Changing a nanobody against a Herbidospora nuclear transport factor 2 family protein

The target, a nuclear transport factor 2 family protein from Herbidospora (possibly one domain of it): MDFIELTERAWKANREGDASFYDAYLTDDPVAISPWGVETDRAAILRTFAENENPYTRTDQSEHRVVRLSDTSVVHTARVEIDSERGTMVVHATTTMVLDSSGAWRAAVFQITPVA

The starting nanobody: EVQLLESGGGEVQPGGSLRLSCAASGFTVSDRIMSWYRQAPGKQREWVSTILPDGGTLYAESVKGRFTISRDNAKNTLYLQMSSLRAEDTAVYYCATPKSEKPSFLPFPDQYWGQGTLVTVKP

Predicted starting complex, target first:
């Protein structure tokens, strides 16, 4: 599995407000975390992406790491430069992904921390 | 009802220091996420620093170690202490706080903004 490519597709879906991608990508009980809020309601997470109130104009990942926890679980981390109409920021993003019974890798936990 | 008023900007030589203030009304500063942003001429507004209700602080890579965000709860005022200033720090500086008491997990929530204070670092 190319986890870097999968997270690239996820950031592209984020920029485009593609809630259908996230509906397939998120596990049944996902968690999204940032300093601004924690969201555990799957429908609320999907609505946030679908509403796309502040479309990102650029997301550049770098400094990728893939940490294998088991044959069915991985953690991806990267530095992500985010440009948007409301401003620019750099974050470290962490995505915990699990392999489901269909053989698809899905995001269970997503967390961002603004880079210092 | 919510108002944010920045002050303390001015001209400074490279390597100098300034302290910016953001006087808040209509809410309690210590109950809110509070942030500084800046906008240089011809550039997008960029995030600079955030202080969380619990006192945790966050800084953009470009200012870490040079800028310090703080607040004075008795004066209901947010501060940005800037030191070791460089020409690239020249910008209008804004304070901001999310409009929602439960903002989204995404960065760049919809916010109240002040009118800004200009900082000019001479080349």
């Amino acid at each position: 599995m190319d986890f870097i490519e999968l997270t690239e597709r996820a950031w592209k879906a984020n920029r485009e407000g593609d809630a259908s991608f996230y509906d397939a990508y998120l596990t049944d009980d996902p968690v999204a975390i940032s300093p601004w809020g924690v969201e555990t309601d799957r429908a609320a997470i999907l609505r946030t992406f679908a509403e796309n109130e502040n479309p990102y104009t650029r997301t550049d990942q770098s400094e990728h790491r893939v940490v294998r926890l088991s044959d069915t679980s991985v953690v991806h981390t990267a530095r992500v430069e985010i440009d948007s109409e409301r401003g620019t920021m750099v974050v470290h993003a962490t995505t915990t992904m699990v392999l489901d019974s269909s053989g698809a890798w899905r995001a269970a936990v997503f967390q961002i921390t603004p880079v210092a | 009802e919510v108002q944010l008023l920045e002050s303390g900007g001015g001209e400074v030589q490279p390597g100098g220091s300034l302290r910016l203030s953001c006087a808040a009304s209509g809410f309690t500063v210590s109950d809110r996420i509070m942030s500084w942003y800046r906008q240089a001429p011809g550039k997008q507004r960029e995030w600079v620093s955030t202080i969380l209700p619990d006192g945790g602080t966050l800084y953009a890579e470009s200012v870490k170690g040079r800028f310090t965000i703080s607040r004075d709860n008795a004066k209901n005022t947010l501060y940005l202490q800037m030191s070791s200033l460089r020409a690239e720090d020249t910008a209008v500086y804004y304070c901001a706080t999310p409009k929602s008491e439960k903002p989204s997990f995404l960065p760049f929530p919809d916010q109240y903004w002040g009118q800004g204070t200009l900082v000019t670092v001479k080349p």

The site comprised a target loop (P35, W36), a helix (I45, T48, F49), two strands joined through R86 (I82 to M89), the chain's end (I112 to A116) and nearby residues. The nanobody met it with CDR3 residues 105 to 108, parts of CDR1 and CDR2, and its framework, where R45 and W47 formed backbone hydrogen bonds with target T88. Numbering is sequential along each chain, not by an antibody scheme.

All structures and binding outcomes here were predicted, and none was measured. Each variant was made from the template, meaning the best design so far, and compared with it.

1. Y59L replaced a CDR2 tyrosine that only grazed target V115 and A116. Under this change, predicted binding was essentially unaffected, and the template stayed. The leucine brushed the same residues, suggesting that this side chain contributed little.

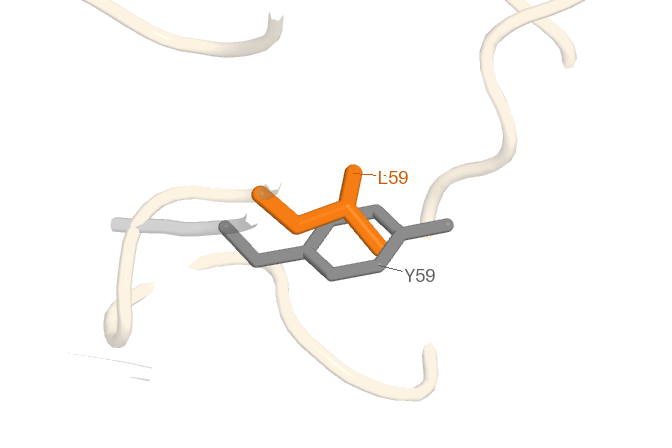
Y59L, with the old side chain gray and the new one orange; target residues, blue in other close-ups, were too distant to draw. These views use one predicted model apiece and draw its polar contacts as dashes; some don't hold up in repeat predictions, and the text doesn't count them.

2. S104I changed a CDR3 serine in light contact with target W36, G37 and T48. Modelled in complex, the variant seemed a weaker binder. I104 lay against W36, and its backbone bonded to target S34 and G37, while binder F105 lost its own bond to S34. The added contacts may not have repaid that rearrangement.

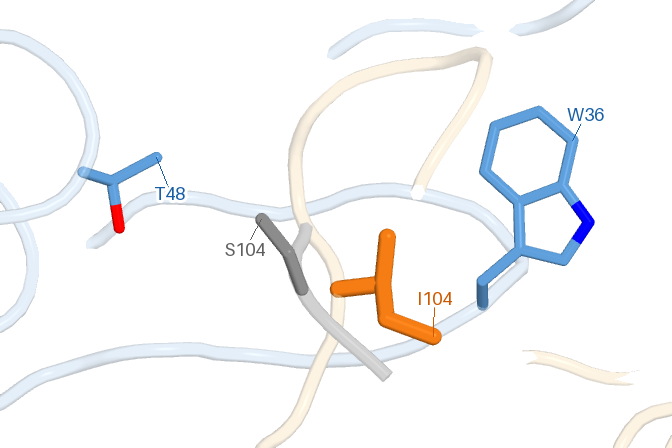
S104I beside target W36 and T48.

3. S104V/F105Q/F108Q changed that serine and two CDR3 phenylalanines. F105 had rested against target A32, E39, I45, T48 and F49, and F108 against target I82 and R86 through M89. With these changes, predicted binding came out far weaker than the template's. No reliable pose emerged. Polar amides probably suited those largely nonpolar surfaces poorly, though the three effects could not be separated.

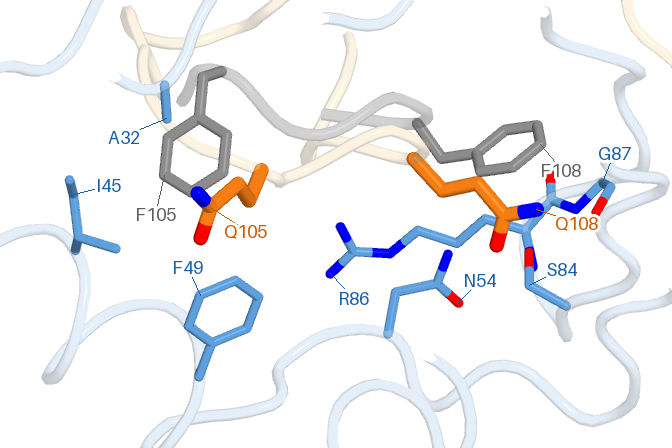
F105Q and F108Q laid onto the template's pose, near target A32, I45, F49 and R86.

4. F105Y/L106H/F108S replaced both phenylalanines and L106, which touched target T48. The prediction marked this as probably a much worse binder, with no dependable placement. Each change added polarity to a hydrophobic loop, and any could have been responsible.

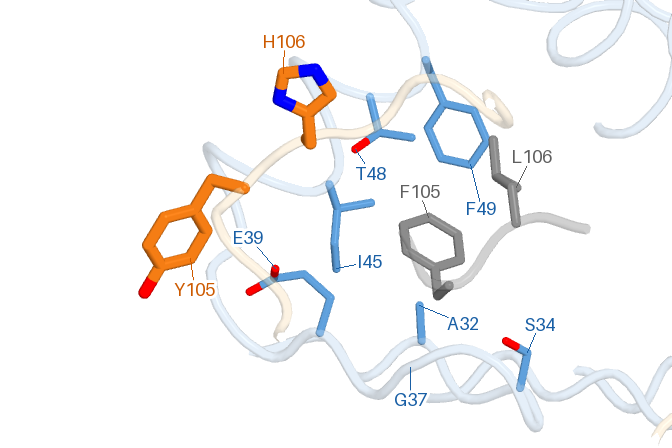
F105Y and L106H laid onto the template's pose, near target E39, I45, T48 and F49.

5. F105N changed only the ring lying between target A32 and the helix. Under F105N, predicted binding was far worse, and the pose was uncertain. A small polar side chain presumably could not replace the ring's broad hydrophobic contact.

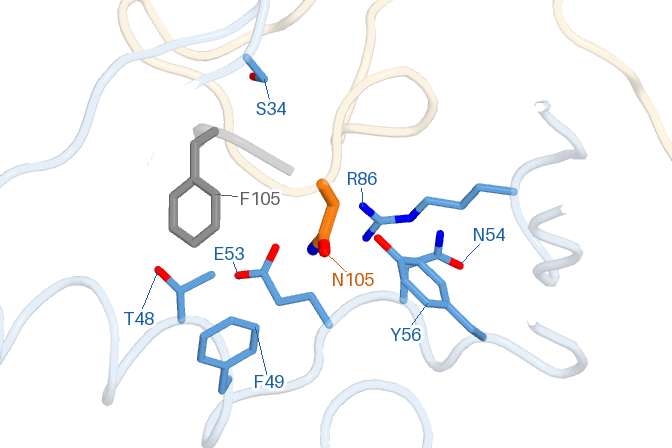
F105N laid onto the template's pose, near target S34, T48 and F49.

6. I33M/L52Y/F108V altered a CDR1 contact with target W36, a CDR2 residue skimming target P35, and the ring against target I82 and M89. The modelled variant appeared to bind more weakly and could not be placed with confidence. Valine may have been too short at 108, but it was not tested alone.

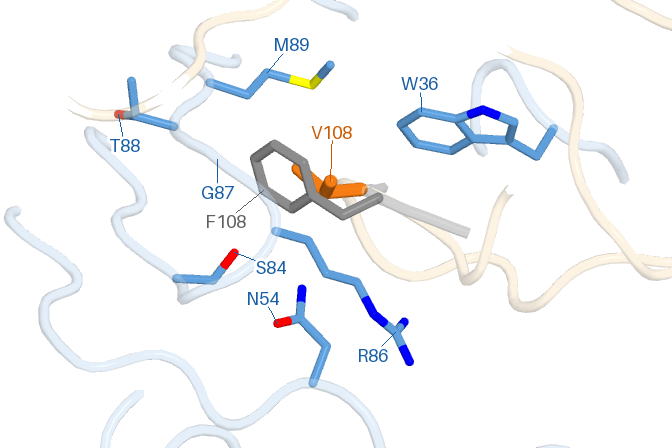
F108V near target W36, N54, R86 and M89.

7. P107Y replaced the CDR3 proline nestled against target W36, M89 and I112. With P107Y, computed binding came out much weaker than the template's, leaving no trustworthy pose. Proline is compact and restricts the backbone, so tyrosine may have both crowded the site and loosened the loop.

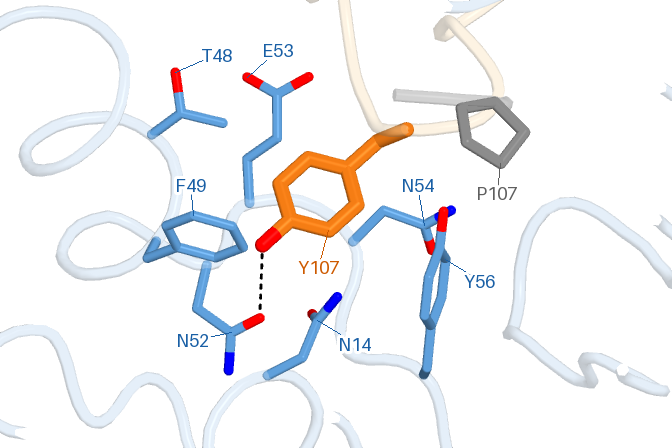
P107Y near target N14, F49, N54 and Y56.

8. F108R put arginine where phenylalanine had met target I82 and R86 through M89. By prediction, this was probably a far poorer binder. Its placement was unresolved, but a positive charge would plausibly fit badly between nonpolar side chains and near target R86.

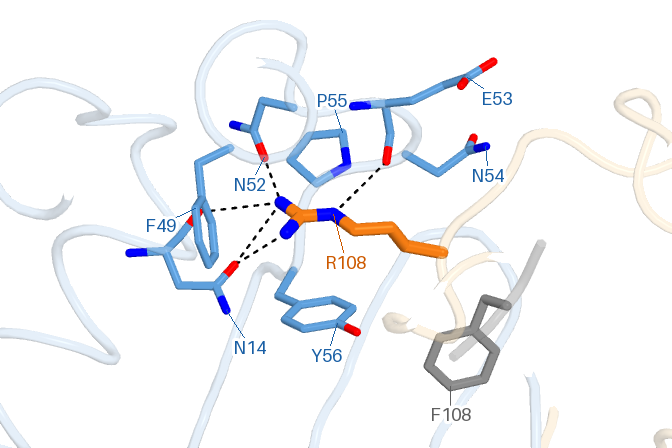
F108R near target N14, F49, E53 and Y56.

9. Q111E changed a CDR3 glutamine that had no consistent target contact. Under Q111E, predicted binding was better, and this variant became the template. E111 formed a salt bridge with target R86, the likely source of the gain, since glutamate adds charge with almost no change in size. Binder W47, L106 and F108 also gained packing, while binder Q44 lost a hydrogen bond to target S84.

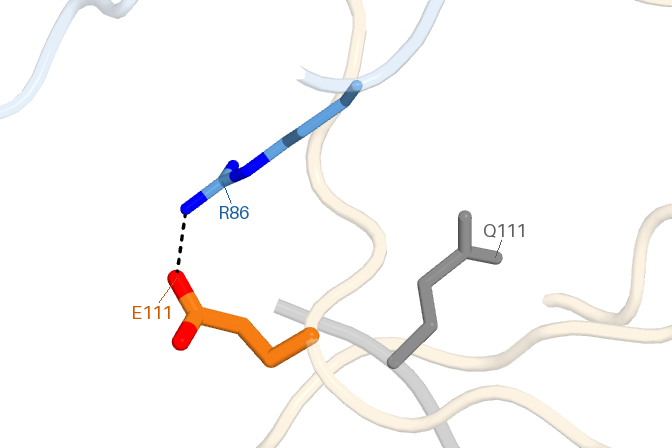
Q111E beside target R86.

10. L58Q/F105M/E111F replaced a CDR2 leucine on target P35, the ring against the target helix, and the new partner of target R86. Modelled with the target, the variant seemed a much weaker binder and found no settled pose. It gave up both an aromatic ring at 105 and the charge at 111, so no single cause could be assigned.

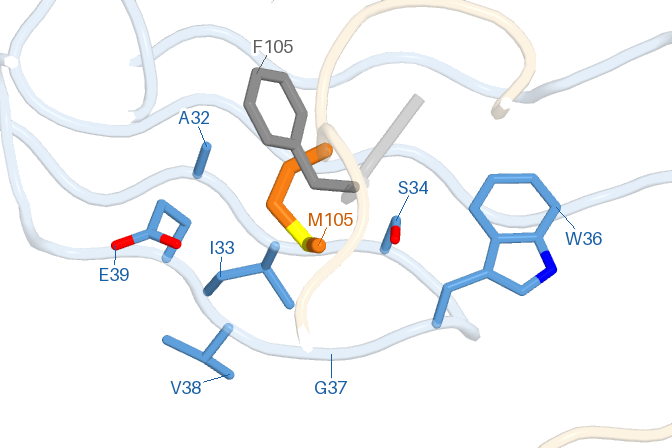
F105M near target A32, S34, W36 and E39.

11. L58F enlarged the leucine lying on target P35. With L58F, predicted binding came out weaker than the template's. F58 still touched P35, but binder W47 lost contact with target A116, and binder F108 with target S84. The larger ring may have nudged the nanobody out of position.

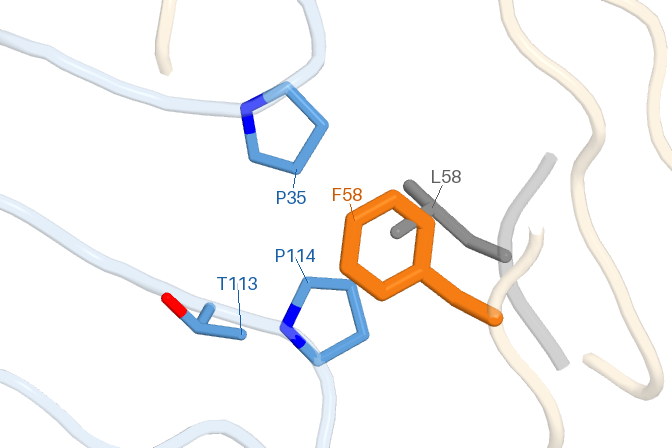
L58F beside target P35, T113 and P114.

12. F105S replaced the ring spanning target A32, E39 and the helix with serine. The computed verdict was a probably far worse binder. S105 retained only the A32 contact, and new contacts from binder P103 and S104 around target S34 to G37 apparently did not compensate. Together with F105N, this suggested that the helix needed a large hydrophobic partner.

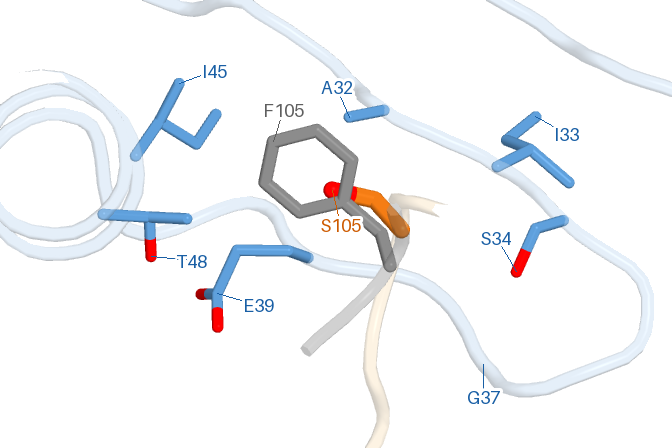
F105S near target A32, E39, I45 and T48.

13. F108W enlarged the ring that touched target I82, S84 and R86 through M89. Under F108W, modelled binding was much worse, and no credible pose remained. Hydrophobicity alone seemed insufficient here, perhaps because the indole was too bulky.

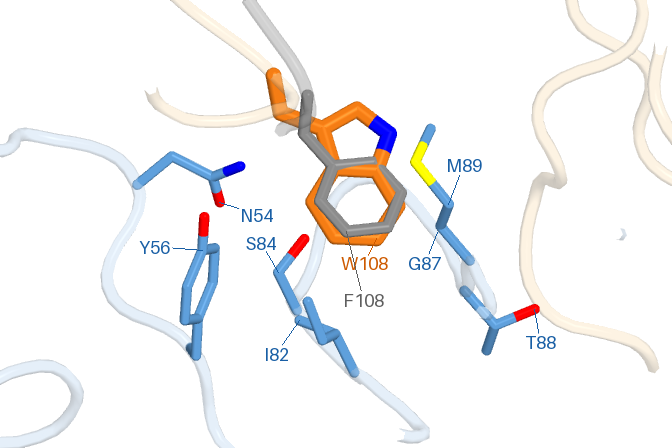
F108W near target N54, Y56, I82 and M89.

14. L58V shortened the CDR2 side chain against target P35. In the modelled complex, the variant looked like a weaker binder. V58 touched target P35 and P114, while binder W47 again lost target A116. The contacts did not fully explain this, but with both larger and smaller replacements behind, leucine's shape seemed to matter.

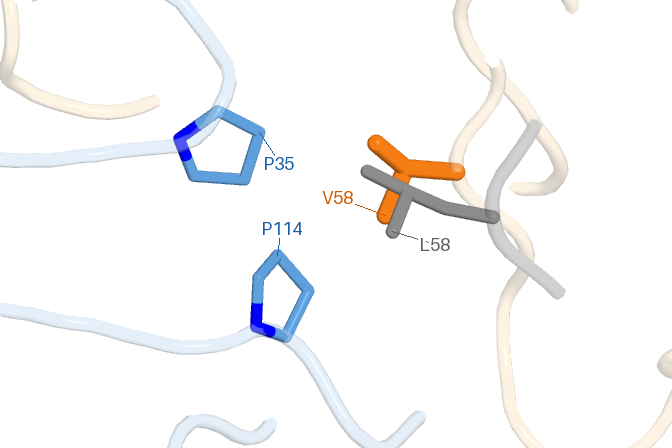
L58V beside target P35 and P114.

15. E111K reversed the charge paired with target R86. With E111K, expected binding came out far weaker than the template's, and the pose became uncertain. Lysine likely turned attraction into repulsion, which fitted the predicted order here: negative, then neutral, then positive.

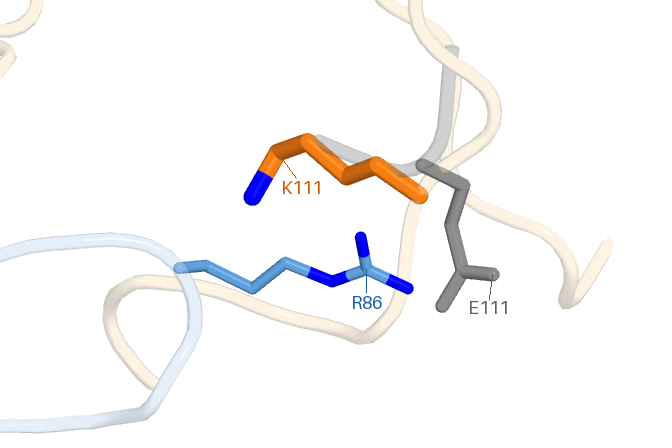
E111K beside target R86.

16. S104I/F108H/P109W changed a serine grazing target W36 and T48, the ring on target I82 and M89, and a proline then touching W36. The prediction pointed to a probably worse binder. H108 hydrogen-bonded to target N14 and N52 and lay on Y56. W109 touched target W36 and made a backbone bond to N54, while I104 made only glancing contacts. Leaving the I82 and M89 surface may have cost more than these bonds returned, though the changes were not separated.

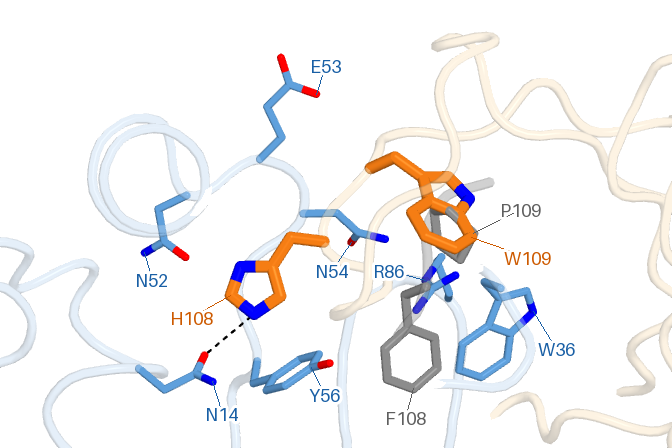
F108H and P109W, with the old binder laid onto the new pose, near target N14, W36, N52 and Y56.

17. F108L put leucine in place of the ring against target I82, S84 and R86 through M89. Under F108L, predicted binding was better, and the change joined Q111E in the template. L108 kept contact with target I82, G87, T88 and M89, and its backbone bonded to target N54 instead of R86. Binder L58 also reached target P114, and binder P107 reached target V91. Leucine probably preserved the hydrophobic contact while letting the loop settle more closely.

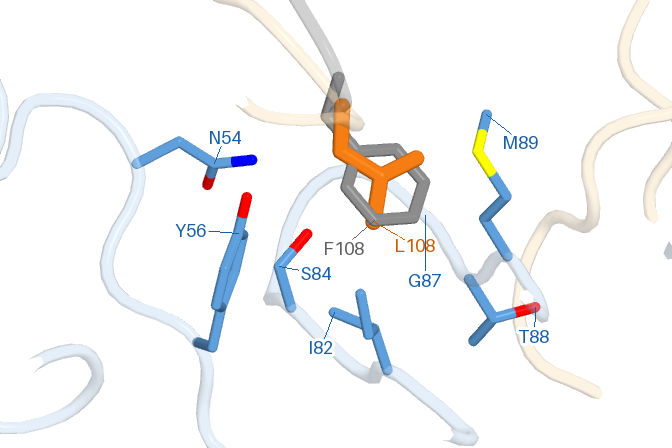
F108L among target N54, Y56, I82 and M89.

18. I33P/S100G/P109L changed the CDR1 residue on target W36 and two CDR3 residues without persistent contacts in this template. Modelled in complex, the variant seemed a stronger binder, and all three changes were kept. P33 stayed on target W36, now joined by binder L52 and L58. The L109 backbone bonded to target R86, and binder K102 formed a salt bridge with target E39, while some packing on target P114 and A116 was lost. Replacing P109 freed a backbone NH and may have relaxed the loop, but no single change could be credited.

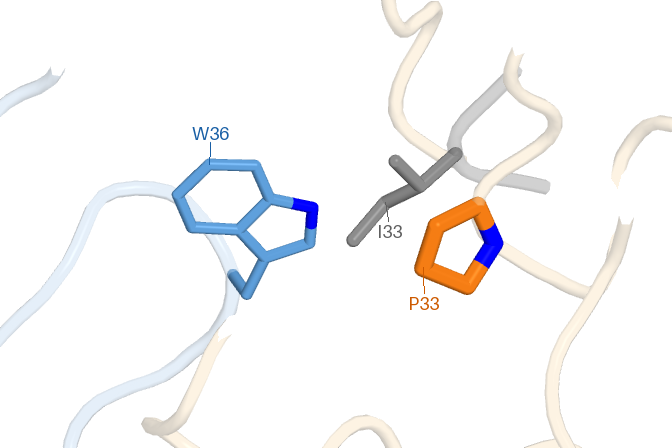
I33P beside target W36.

The best design overall carried I33P/S100G/F108L/P109L/Q111E and was predicted to bind far better than the starting nanobody.

Its sequence: EVQLLESGGGEVQPGGSLRLSCAASGFTVSDRPMSWYRQAPGKQREWVSTILPDGGTLYAESVKGRFTISRDNAKNTLYLQMSSLRAEDTAVYYCATPKGEKPSFLPLLDEYWGQGTLVTVKP

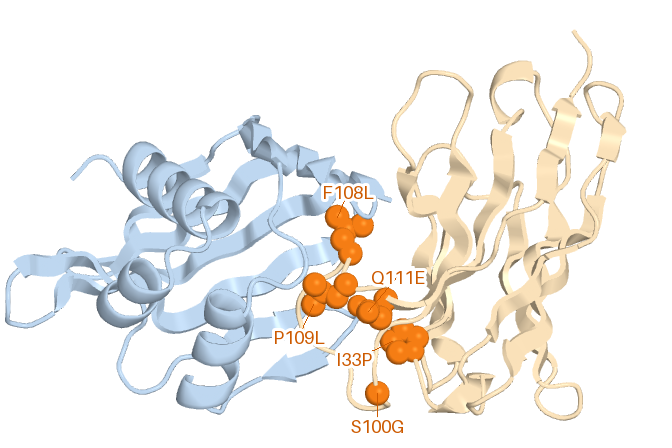
The whole final complex, with the target pale blue, the binder pale orange and the side chains that differ from the start as orange spheres.

The predictions favored a closely fitted hydrophobic CDR3: phenylalanine at 105 against the target helix, proline at 107 against target W36, M89 and I112, and a medium-sized leucine at 108 against target I82 and M89. They also favored a negative charge at binder position 111 facing target R86, which in the best design also engaged binder R45, L109, D110 and W113. Leucine at binder position 58 suited target P35, and P33, G100 and L109 were supported only as a group. The framework bonds from R45 and W47 to target T88 remained in the best design, although neither residue was varied.

The predictions disfavored small polar residues at binder position 105, tyrosine at 107, arginine or tryptophan at 108, lysine at 111, isoleucine at 104, and phenylalanine or valine at 58. Extra contacts alone were a poor guide, and the variants that advanced all kept the hydrophobic core in place while adding polar interactions around it.